# Substitutions in a minibinder against a DUF1311 protein

We start with a minibinder of 63 residues in three helices, set against a DUF1311 domain-containing protein from Bacteroidota. Its second and third helices lie across a largely acidic, helical face of the target.

Here is the target: MKKNLLTVLLLLLSVGITQAQTREKAQTQDAETKEAINAFKTVDAELNAVFSKILTQYKSDTEFIKNVKEAQELWLKFRAAEVKAKFPDRTPGTYASGHTICVNDYLTELTVSRIVTLKIWLNGTYEGDICSGSVKIN

And here is the starting design: VEEELEAFKKLSLTEKAVVVFLSRKIEREILAKGGEPSPEEKRLFAIFEAFSDFFLEESEARQ

Structure prediction before any mutation:
């Protein structure tokens, strides 16, 4: 049996093993990227739902409605700015291949924090709370 | 793993998204310390992988 044929067969096996390892890693990171994107989309939709519920429940308080709309507009700009600060524009290829995961995870973190804050208005507060402000009394 | 996954399945989609995000954050923090993960940390990673797989299928199906 010829040495060249054995060498070629061994090279083909090693390429196949390397390709399988590369494919498995790329598929895993692709799944993580989709997961991070979907998690952000999910919490962003919840943010919008919470905000809409506040606007409905408080519609008679016209001054609060004006001010909370302005606060939310500024906060959305703040969220975008925070992402740009943590992940500034760089020369193409500067960021690692998992960069999108990190951006979406940061967006999710910021968005969850805002949801918790906004839910104060949905939860309400107790009677006699001197810090209640515009928050409804239960 | 199976017990944790069954509890995870009962969460709302938003709760699942938060748990998956927290899972990835915790995993990165553990790995950032370096060294071989402990047996308990490895079990935790297996749980996180199960959460991720289920969430990805559920969230992709809704699109």
């Amino acid at each position: 049996m010829k040495k060249n044929l054995l060498t070629v067969l061994l090279l083909l096996l090693s390429v196949g093993i390397t390709q399988a390892q590369t494919r498995e890693k790329a598929q895993t990171q692709d799944a993580e990227t989709k997961e991070a994107i979907n998690a952000f989309k999910t919490v962003d939709a919840e943010l919008n739902a919470v905000f809409s519920k506040i606007l409905t429940q408080y519609k008679s308080d016209t001054e609060f409605i004006k001010n909370v709309k302005e606060a939310q507009e500024l906060w959305l700009k703040f969220r975008a700015a925070e992402v740009k600060a943590k992940f500034p524009d760089r020369t193409p290829g500067t960021y690692a291949s998992g960069h999108t995961i990190c951006v979406n995870d940061y967006l999710t973190e910021l968005t969850v924090s805002r949801i918790v804050t906004l839910k104060i208005w949905l939860n309400g507060t107790y009677e006699g709370d001197i810090c209640s402000g515009s928050v409804k009394i239960n | 793993v199976e017990e944790e996954l069954e509890a995870f399945k009962k969460l709302s989609l938003t709760e699942k998204a938060v748990v998956v995000f927290l899972s990835r954050k915790i995993e990165r923090e553990i790995l950032a310390k370096g060294g071989e993960p402990s047996p308990e940390e490895k079990r935790l990673f297996a749980i996180f992988e199960a959460f991720s797989d289920f969430f990805l299928e559920e969230s992709e199906a809704r699109q």

On binder helix 2, L13, T14, A17 and V20 rest along the target's E35, A39, T42 and E46, while F21 covers its D105, T108 and E109. The binder's R24 forms salt bridges with target E35 and D105, and R28 also pairs with D105. On helix 3, S52 hydrogen-bonds to target E35, F55 and L56 supply packing, and S59, E60 and the terminal Q63 hydrogen-bond to target N38.

Every structure and outcome here comes from comparing computer predictions, with nothing measured. We judge each variant against the best design so far, which we call the reference. Substitutions are always in the binder.

1. We begin with R24F, in helix 2, which ranks far lower than the starting design. The arginine bridges target E35 and D105 and lies against A36 and I101. With phenylalanine, the binder cannot be placed reliably. A neutral ring presumably cannot replace a positive charge between acidic side chains, and we keep R24.

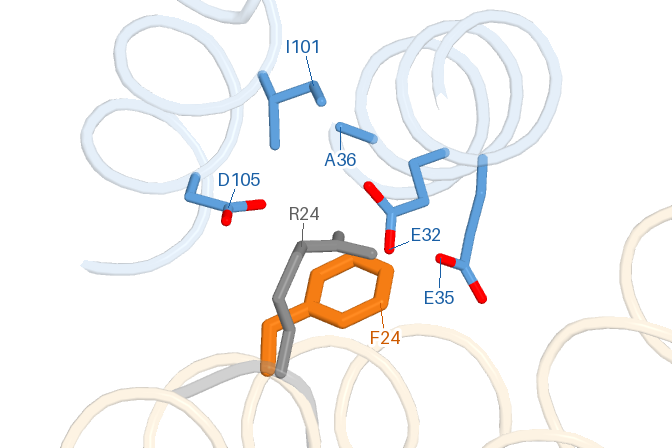
R24F laid onto the earlier pose, with the old side chain gray, the new one orange, and target E32, E35, A36, I101 and D105 blue. Only one of the repeated predictions is pictured each time, with dashes for its possible hydrogen bonds; the text follows the consensus of the predictions, so the two can differ.

2. F21L, a turn earlier in that helix, gives a better predicted binder. Leucine keeps the packing against target D105 and T108 but leaves E109. The binder shifts: its K25 now pairs with target E109, V18 reaches target V112, and L56 meets target E35, although R24 loses its packing on D105 and E60 its hydrogen bond to N38. The smaller side chain may let the helix settle more comfortably. This becomes the reference.

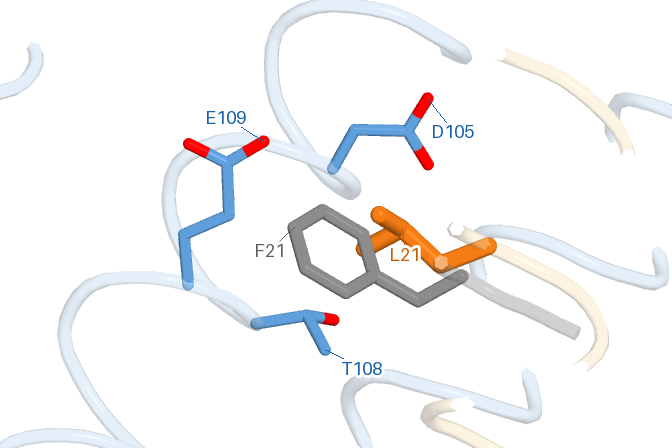
F21L beside target D105, T108 and E109.

3. With I47V, in helix 3, the ranking is essentially unchanged. Neither residue stays in touch with the target, so trimming a carbon here seems to matter little. The reference stands.

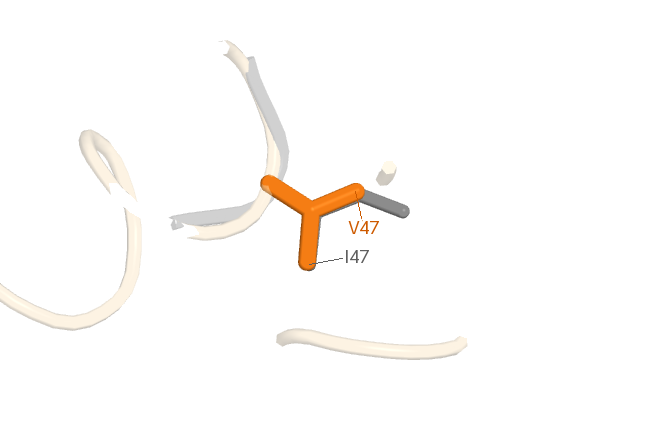
I47V, with no target residue near enough to draw.

4. Now we combine L5V in helix 1, E27K in helix 2, and F45I and F48Y in helix 3, and the variant ranks higher. None of the old residues has a lasting target contact. In the shifted pose, K27 grazes target Q27 and E32, Y48 rests on target L12, and positions 5 and 45 remain unengaged. Trading a negative charge for a positive one near E32 plausibly helps, but we cannot divide the credit. All four substitutions go forward.

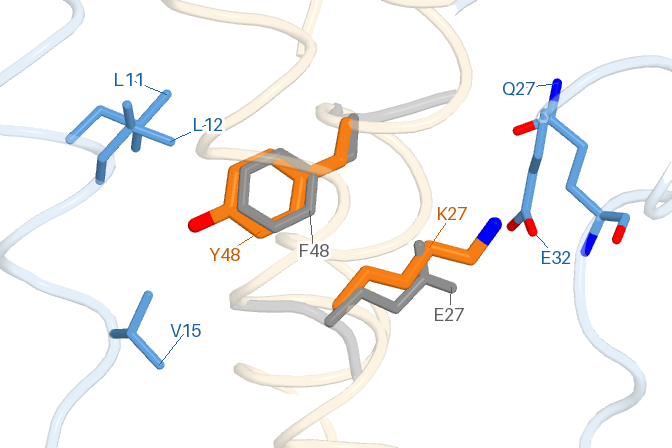
E27K and F48Y, with the old binder laid onto the new pose, near target L11, L12, V15, Q27 and E32.

5. E15K, in helix 2, is computed to be about neutral. The glutamate only brushes target K2 and L5, and once the pose shifts the lysine finds no regular partner. Those glancing contacts apparently contribute little, and the reference keeps E15.

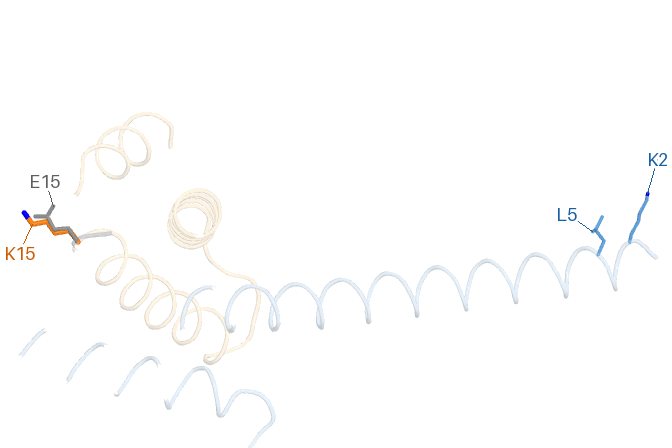
E15K with target K2 and L5.

6. E15V and R24K in helix 2, together with F51M and S59L in helix 3, make a far poorer predicted binder. In the reference, E15 skims target K2 and L5, R24 bridges target E35 and D105, F51 touches target V8, and S59 hydrogen-bonds to target N38. The variant has no dependable pose. Lysine keeps the charge but lacks arginine's broad hydrogen-bonding head, and leucine lacks serine's hydroxyl. Either could matter, though neither is tested alone. We drop the set.

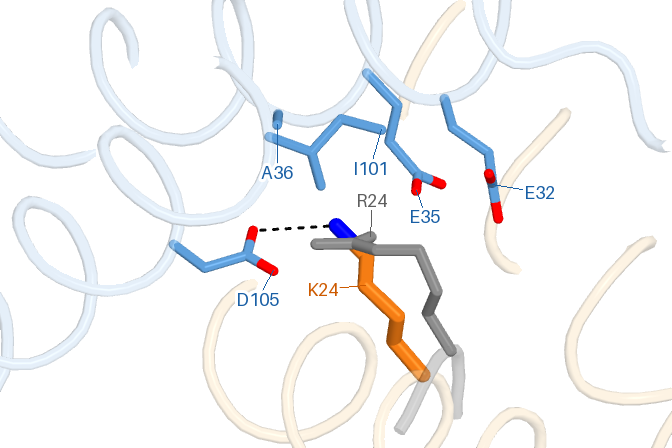
R24K among target E32, E35, A36, I101 and D105.

7. The combination of L11Y, T14Q, A17V and E60R is computed to be strongly unfavorable. Beforehand, the loop residue L11 lies against target N4 and L5. On helix 2, T14 meets target E46 and A17 fits against target A39 and T42, while on helix 3, E60 is again hydrogen-bonded to target N38. Afterwards, the placement is too uncertain to read. Larger side chains at 14 and 17 might crowd the facing helix, but that is only an inference. Nothing is kept.

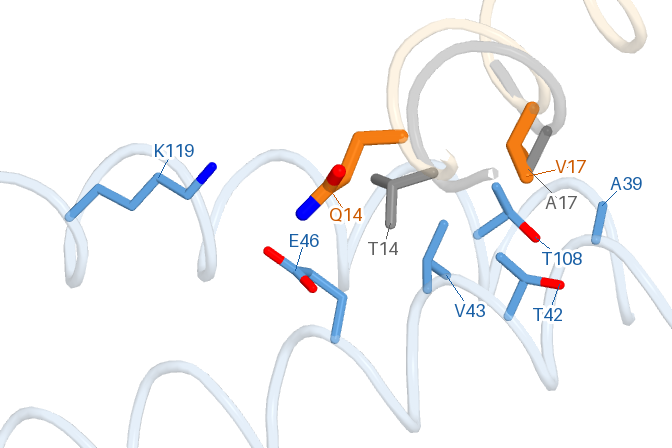
T14Q and A17V laid onto the earlier pose, with target residues including A39, T42, V43 and E46.

8. E15I ranks about level with the reference. The faint contacts with target K2 and L5 disappear, and isoleucine establishes none of its own. This helix 2 position seems indifferent to whether it is acidic, basic or hydrophobic, and E15 stays.

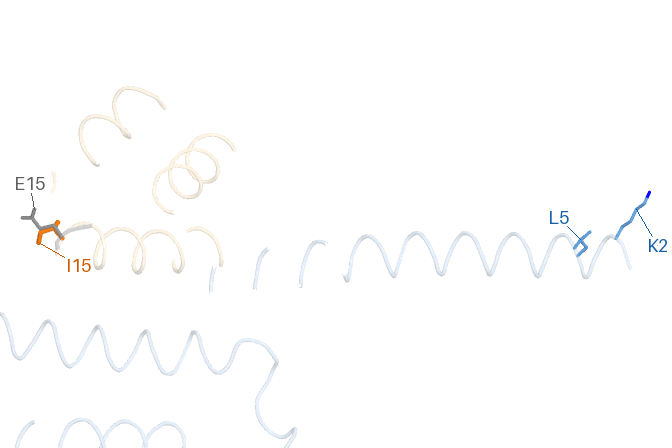
E15I with target K2 and L5.

9. S23M, also in helix 2, is computed to be favorable. Serine scarcely reaches target L12, whereas the longer, hydrophobic methionine packs against it. The pose adjusts, and binder Y48 now leans on target E35 and hydrogen-bonds to it. The gain may come from the methionine's own contact, the repositioned tyrosine, or both. M23 joins the reference.

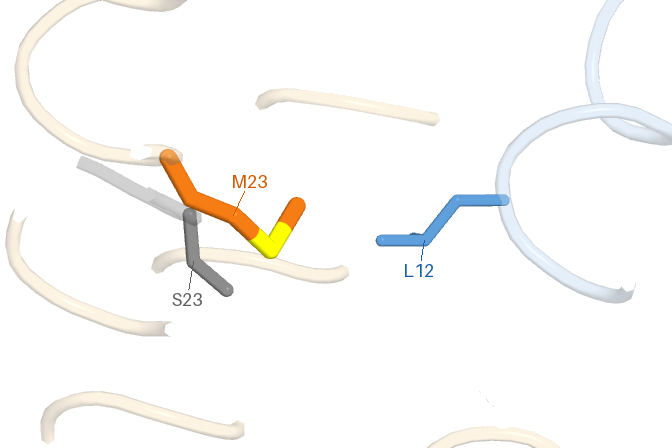
S23M next to target L12.

10. Taken together, V1P, K27E, R43F and D53E rank lower. On helix 2, K27 has by now formed a salt bridge with target E32, and glutamate replaces that attraction with neighboring negative charges. On helix 3, R43 touches target V15, a contact phenylalanine loses as the binder moves. Position 1 at the chain's start and position 53 in helix 3 stay out of the interface. Charge repulsion is a likely contributor, though it is not isolated. The reference holds.

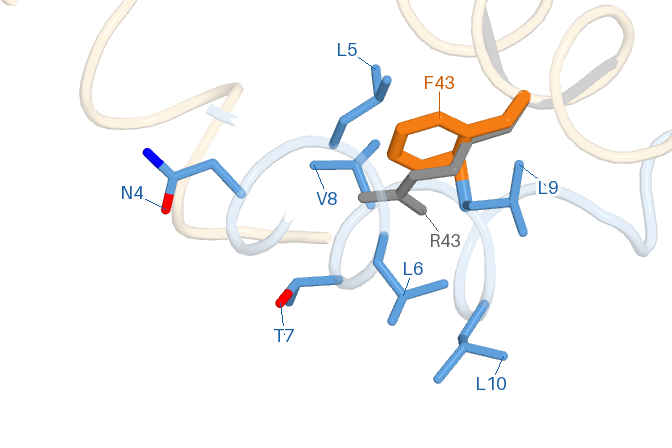
R43F, with the old binder laid onto the new pose, beside target residues N4 through L10.

11. The helix 3 pair F54L and R62A yields a better predicted binder. Neither position holds a contact with the target before or after. The pose does shift, but the contacts do not explain the gain. We carry both substitutions forward.

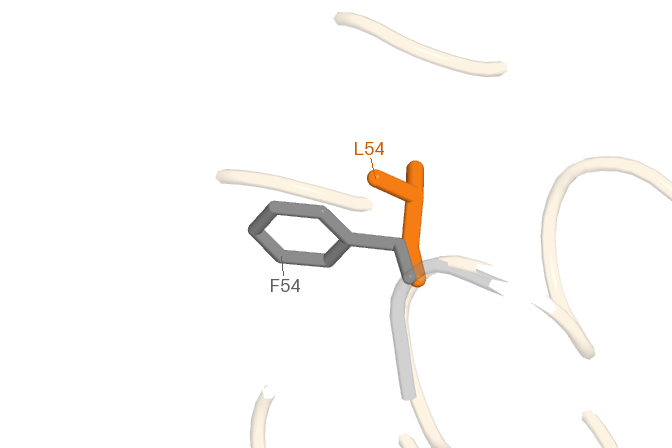
F54L, with no target residue close enough to show.

12. With R24E and L56E, the design ranks far lower. In the reference, R24 on helix 2 pairs with target E35 and D105, and L56 on helix 3 lies against target K34 and E35. No trustworthy pose emerges for the variant. Both substitutions bring negative charge toward an acidic surface, and every replacement of R24 we have seen accompanies a large drop, so the lost arginine is the leading suspect. Neither is retained.

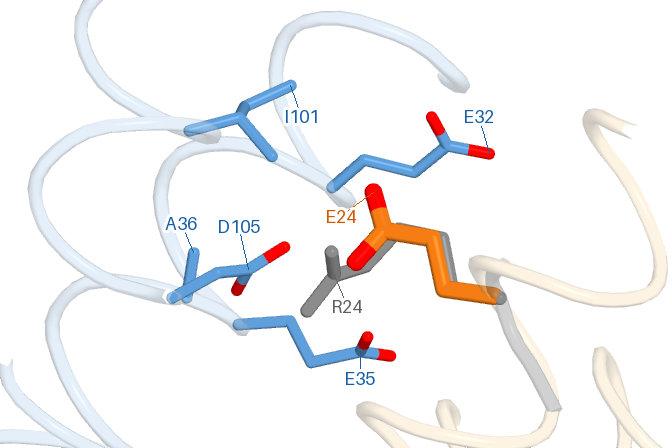
R24E laid onto the earlier pose, among target E32, E35, A36, I101 and D105.

13. L21Q in helix 2, with Y48K, S59A and E60S in helix 3, is computed to be very unfavorable. Q21 keeps leucine's packing and adds hydrogen bonds to target E109 and the backbone of D105. K48 exchanges tyrosine's hold on target E35 for a salt bridge with E32. Meanwhile, in the shifted pose, target N38 loses its hydrogen bonds from binder positions 59, 60 and 63, and target K34 loses its salt bridge with E60. The new polar contacts apparently fail to repay those losses, and we set the variant aside.

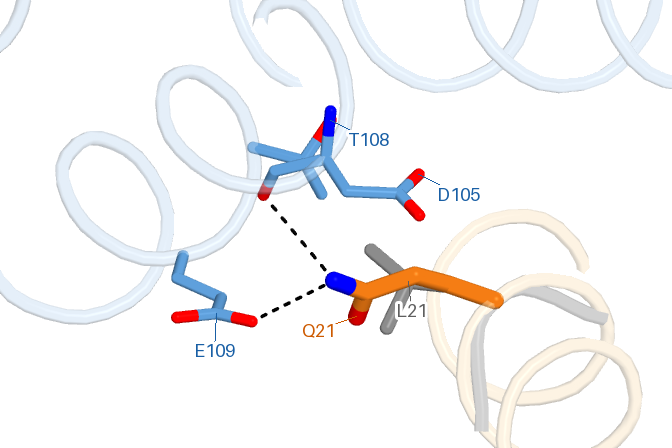
L21Q, with the old binder laid onto the new pose, against target D105, T108 and E109.

14. L56M, in helix 3, makes no appreciable difference to the ranking. Methionine still covers target K34 and E35 and extends to N38. As the binder moves, however, its S59 stops packing against N38 and its E60 loses the hydrogen bond there. Gains and losses may simply cancel, and L56 remains.

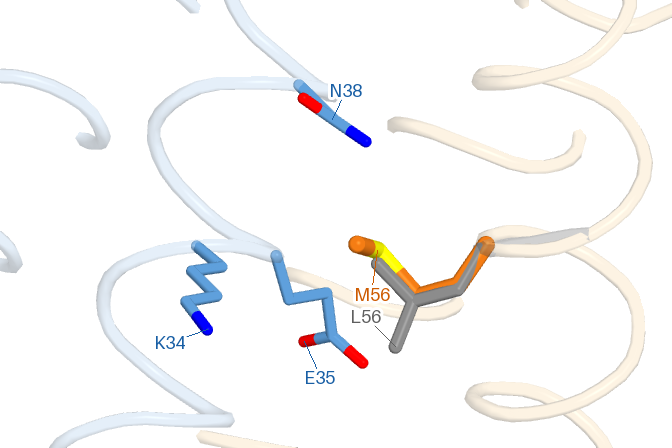
L56M, with the old binder laid onto the new pose, near target K34, E35 and N38.

15. A variant carrying L21H in helix 2 and E49L, S59G and E60K in helix 3 is a poorer predicted binder. Histidine stays against target D105 and T108 and hydrogen-bonds to E109, and L49 removes a negative charge near target E32. But G59 and K60 give up the contacts with target N38 and K34. The pose also shifts, costing Q63 its bond to target N38 and V18 its contact with target V112. Again, losses around N38 may outweigh gains elsewhere, and glycine could loosen the helix. We keep the reference.

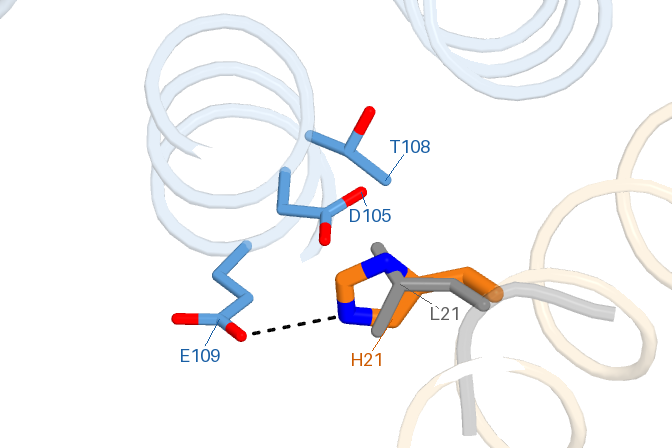
L21H beside target D105, T108 and E109.

16. Y48F, which restores the original residue in helix 3, ranks lower. Only a hydroxyl is removed, yet both the hydrogen bond and the packing with target E35 go. Binder R24 also moves its packing from target E32 to A36 and I101. This comparison isolates the value of tyrosine in the present reference, probably as a hydrogen-bond donor to the carboxylate. Y48 stays.

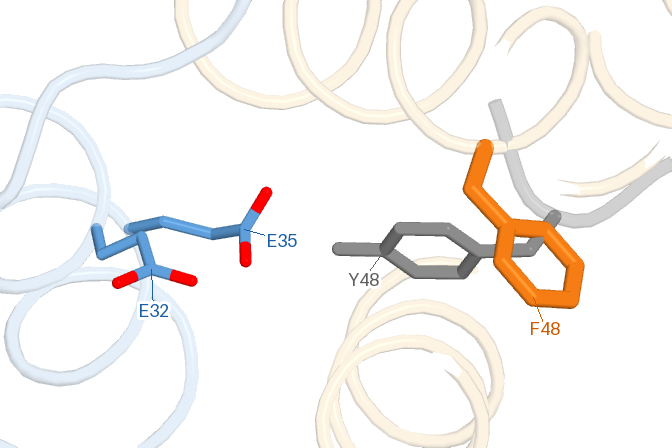
Y48F near target E32 and E35.

17. V20E, in helix 2, produces a much poorer predicted binder. Valine sits against target E35. Glutamate still touches it, but now places one carboxylate beside another, and the pose shifts. Repulsion is the natural reading, and we retain valine.

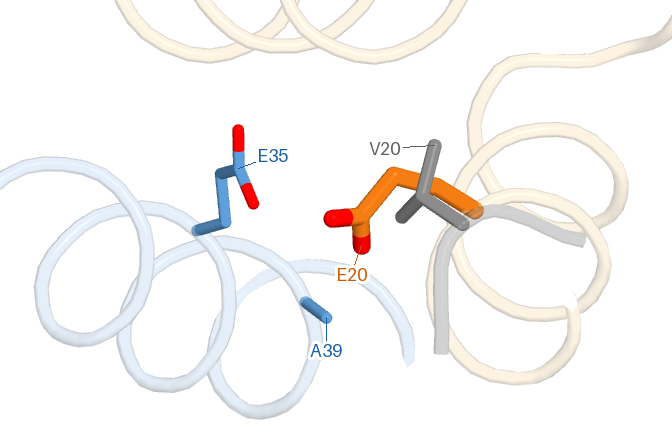
V20E facing target E35 and A39.

18. F55W, in helix 3, is computed to be highly unfavorable. Phenylalanine lies over target E35, N38 and A39. Tryptophan keeps those contacts, reaches T42 and hydrogen-bonds to the backbone of E35, but the binder shifts and its A17 comes away from target T42. The larger ring may wedge the helices apart despite its added contacts. F55 is kept.

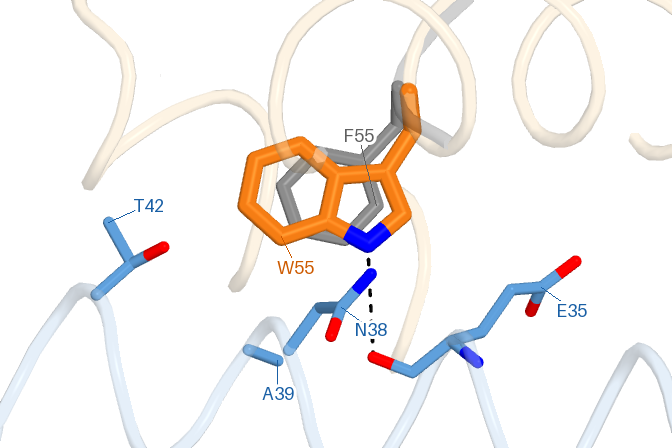
F55W, with the old binder laid onto the new pose, over target E35, N38, A39 and T42.

The best design overall is therefore variant 11. It carries L5V, F21L, S23M, E27K, F45I, F48Y, F54L and R62A, ranks far higher than the start, and has a confidently predicted interface.

Its sequence is: VEEEVEAFKKLSLTEKAVVVLLMRKIKREILAKGGEPSPEEKRLIAIYEAFSDLFLEESEAAQ

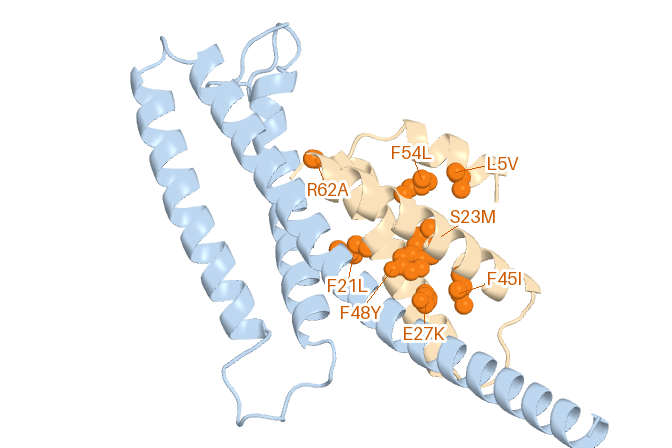
The final complex, with the target pale blue, the binder pale orange, and side chains that differ from the start as orange spheres.

So what does this target want from a binder? The predictions favor positive charge along helix 2, facing the acidic patch. At its center is R24, bridging target E35 and D105. Around it, K25 pairs with target E109, and K27 and R28 with target E32. Target E35 is further enclosed by the binder's uncharged V20 and by hydroxyls from S52 and Y48, with tyrosine preferred to phenylalanine.

For packing, the predictions favor a close fit: leucine over phenylalanine at binder position 21, against target D105 and T108, and phenylalanine over tryptophan at 55, with the small A17 nearby. Methionine is preferred to serine at 23, although its contact with target L12 is not a steady part of the final interface. At the end of helix 3, the favored designs keep polar S59, E60 and Q63 around target N38 and K34, though the evidence for their importance comes from combined substitutions. Positions 15 and 47 tolerate the single substitutions tried, and 56 accepts methionine.

The predictions argue against replacing R24, adding acidic side chains beside target E35 or probably E32, enlarging the ring at 55, and stripping away the polar group of residues around target N38. Here, an added hydrogen bond does not ensure a better predicted binder when existing contacts are lost along with it.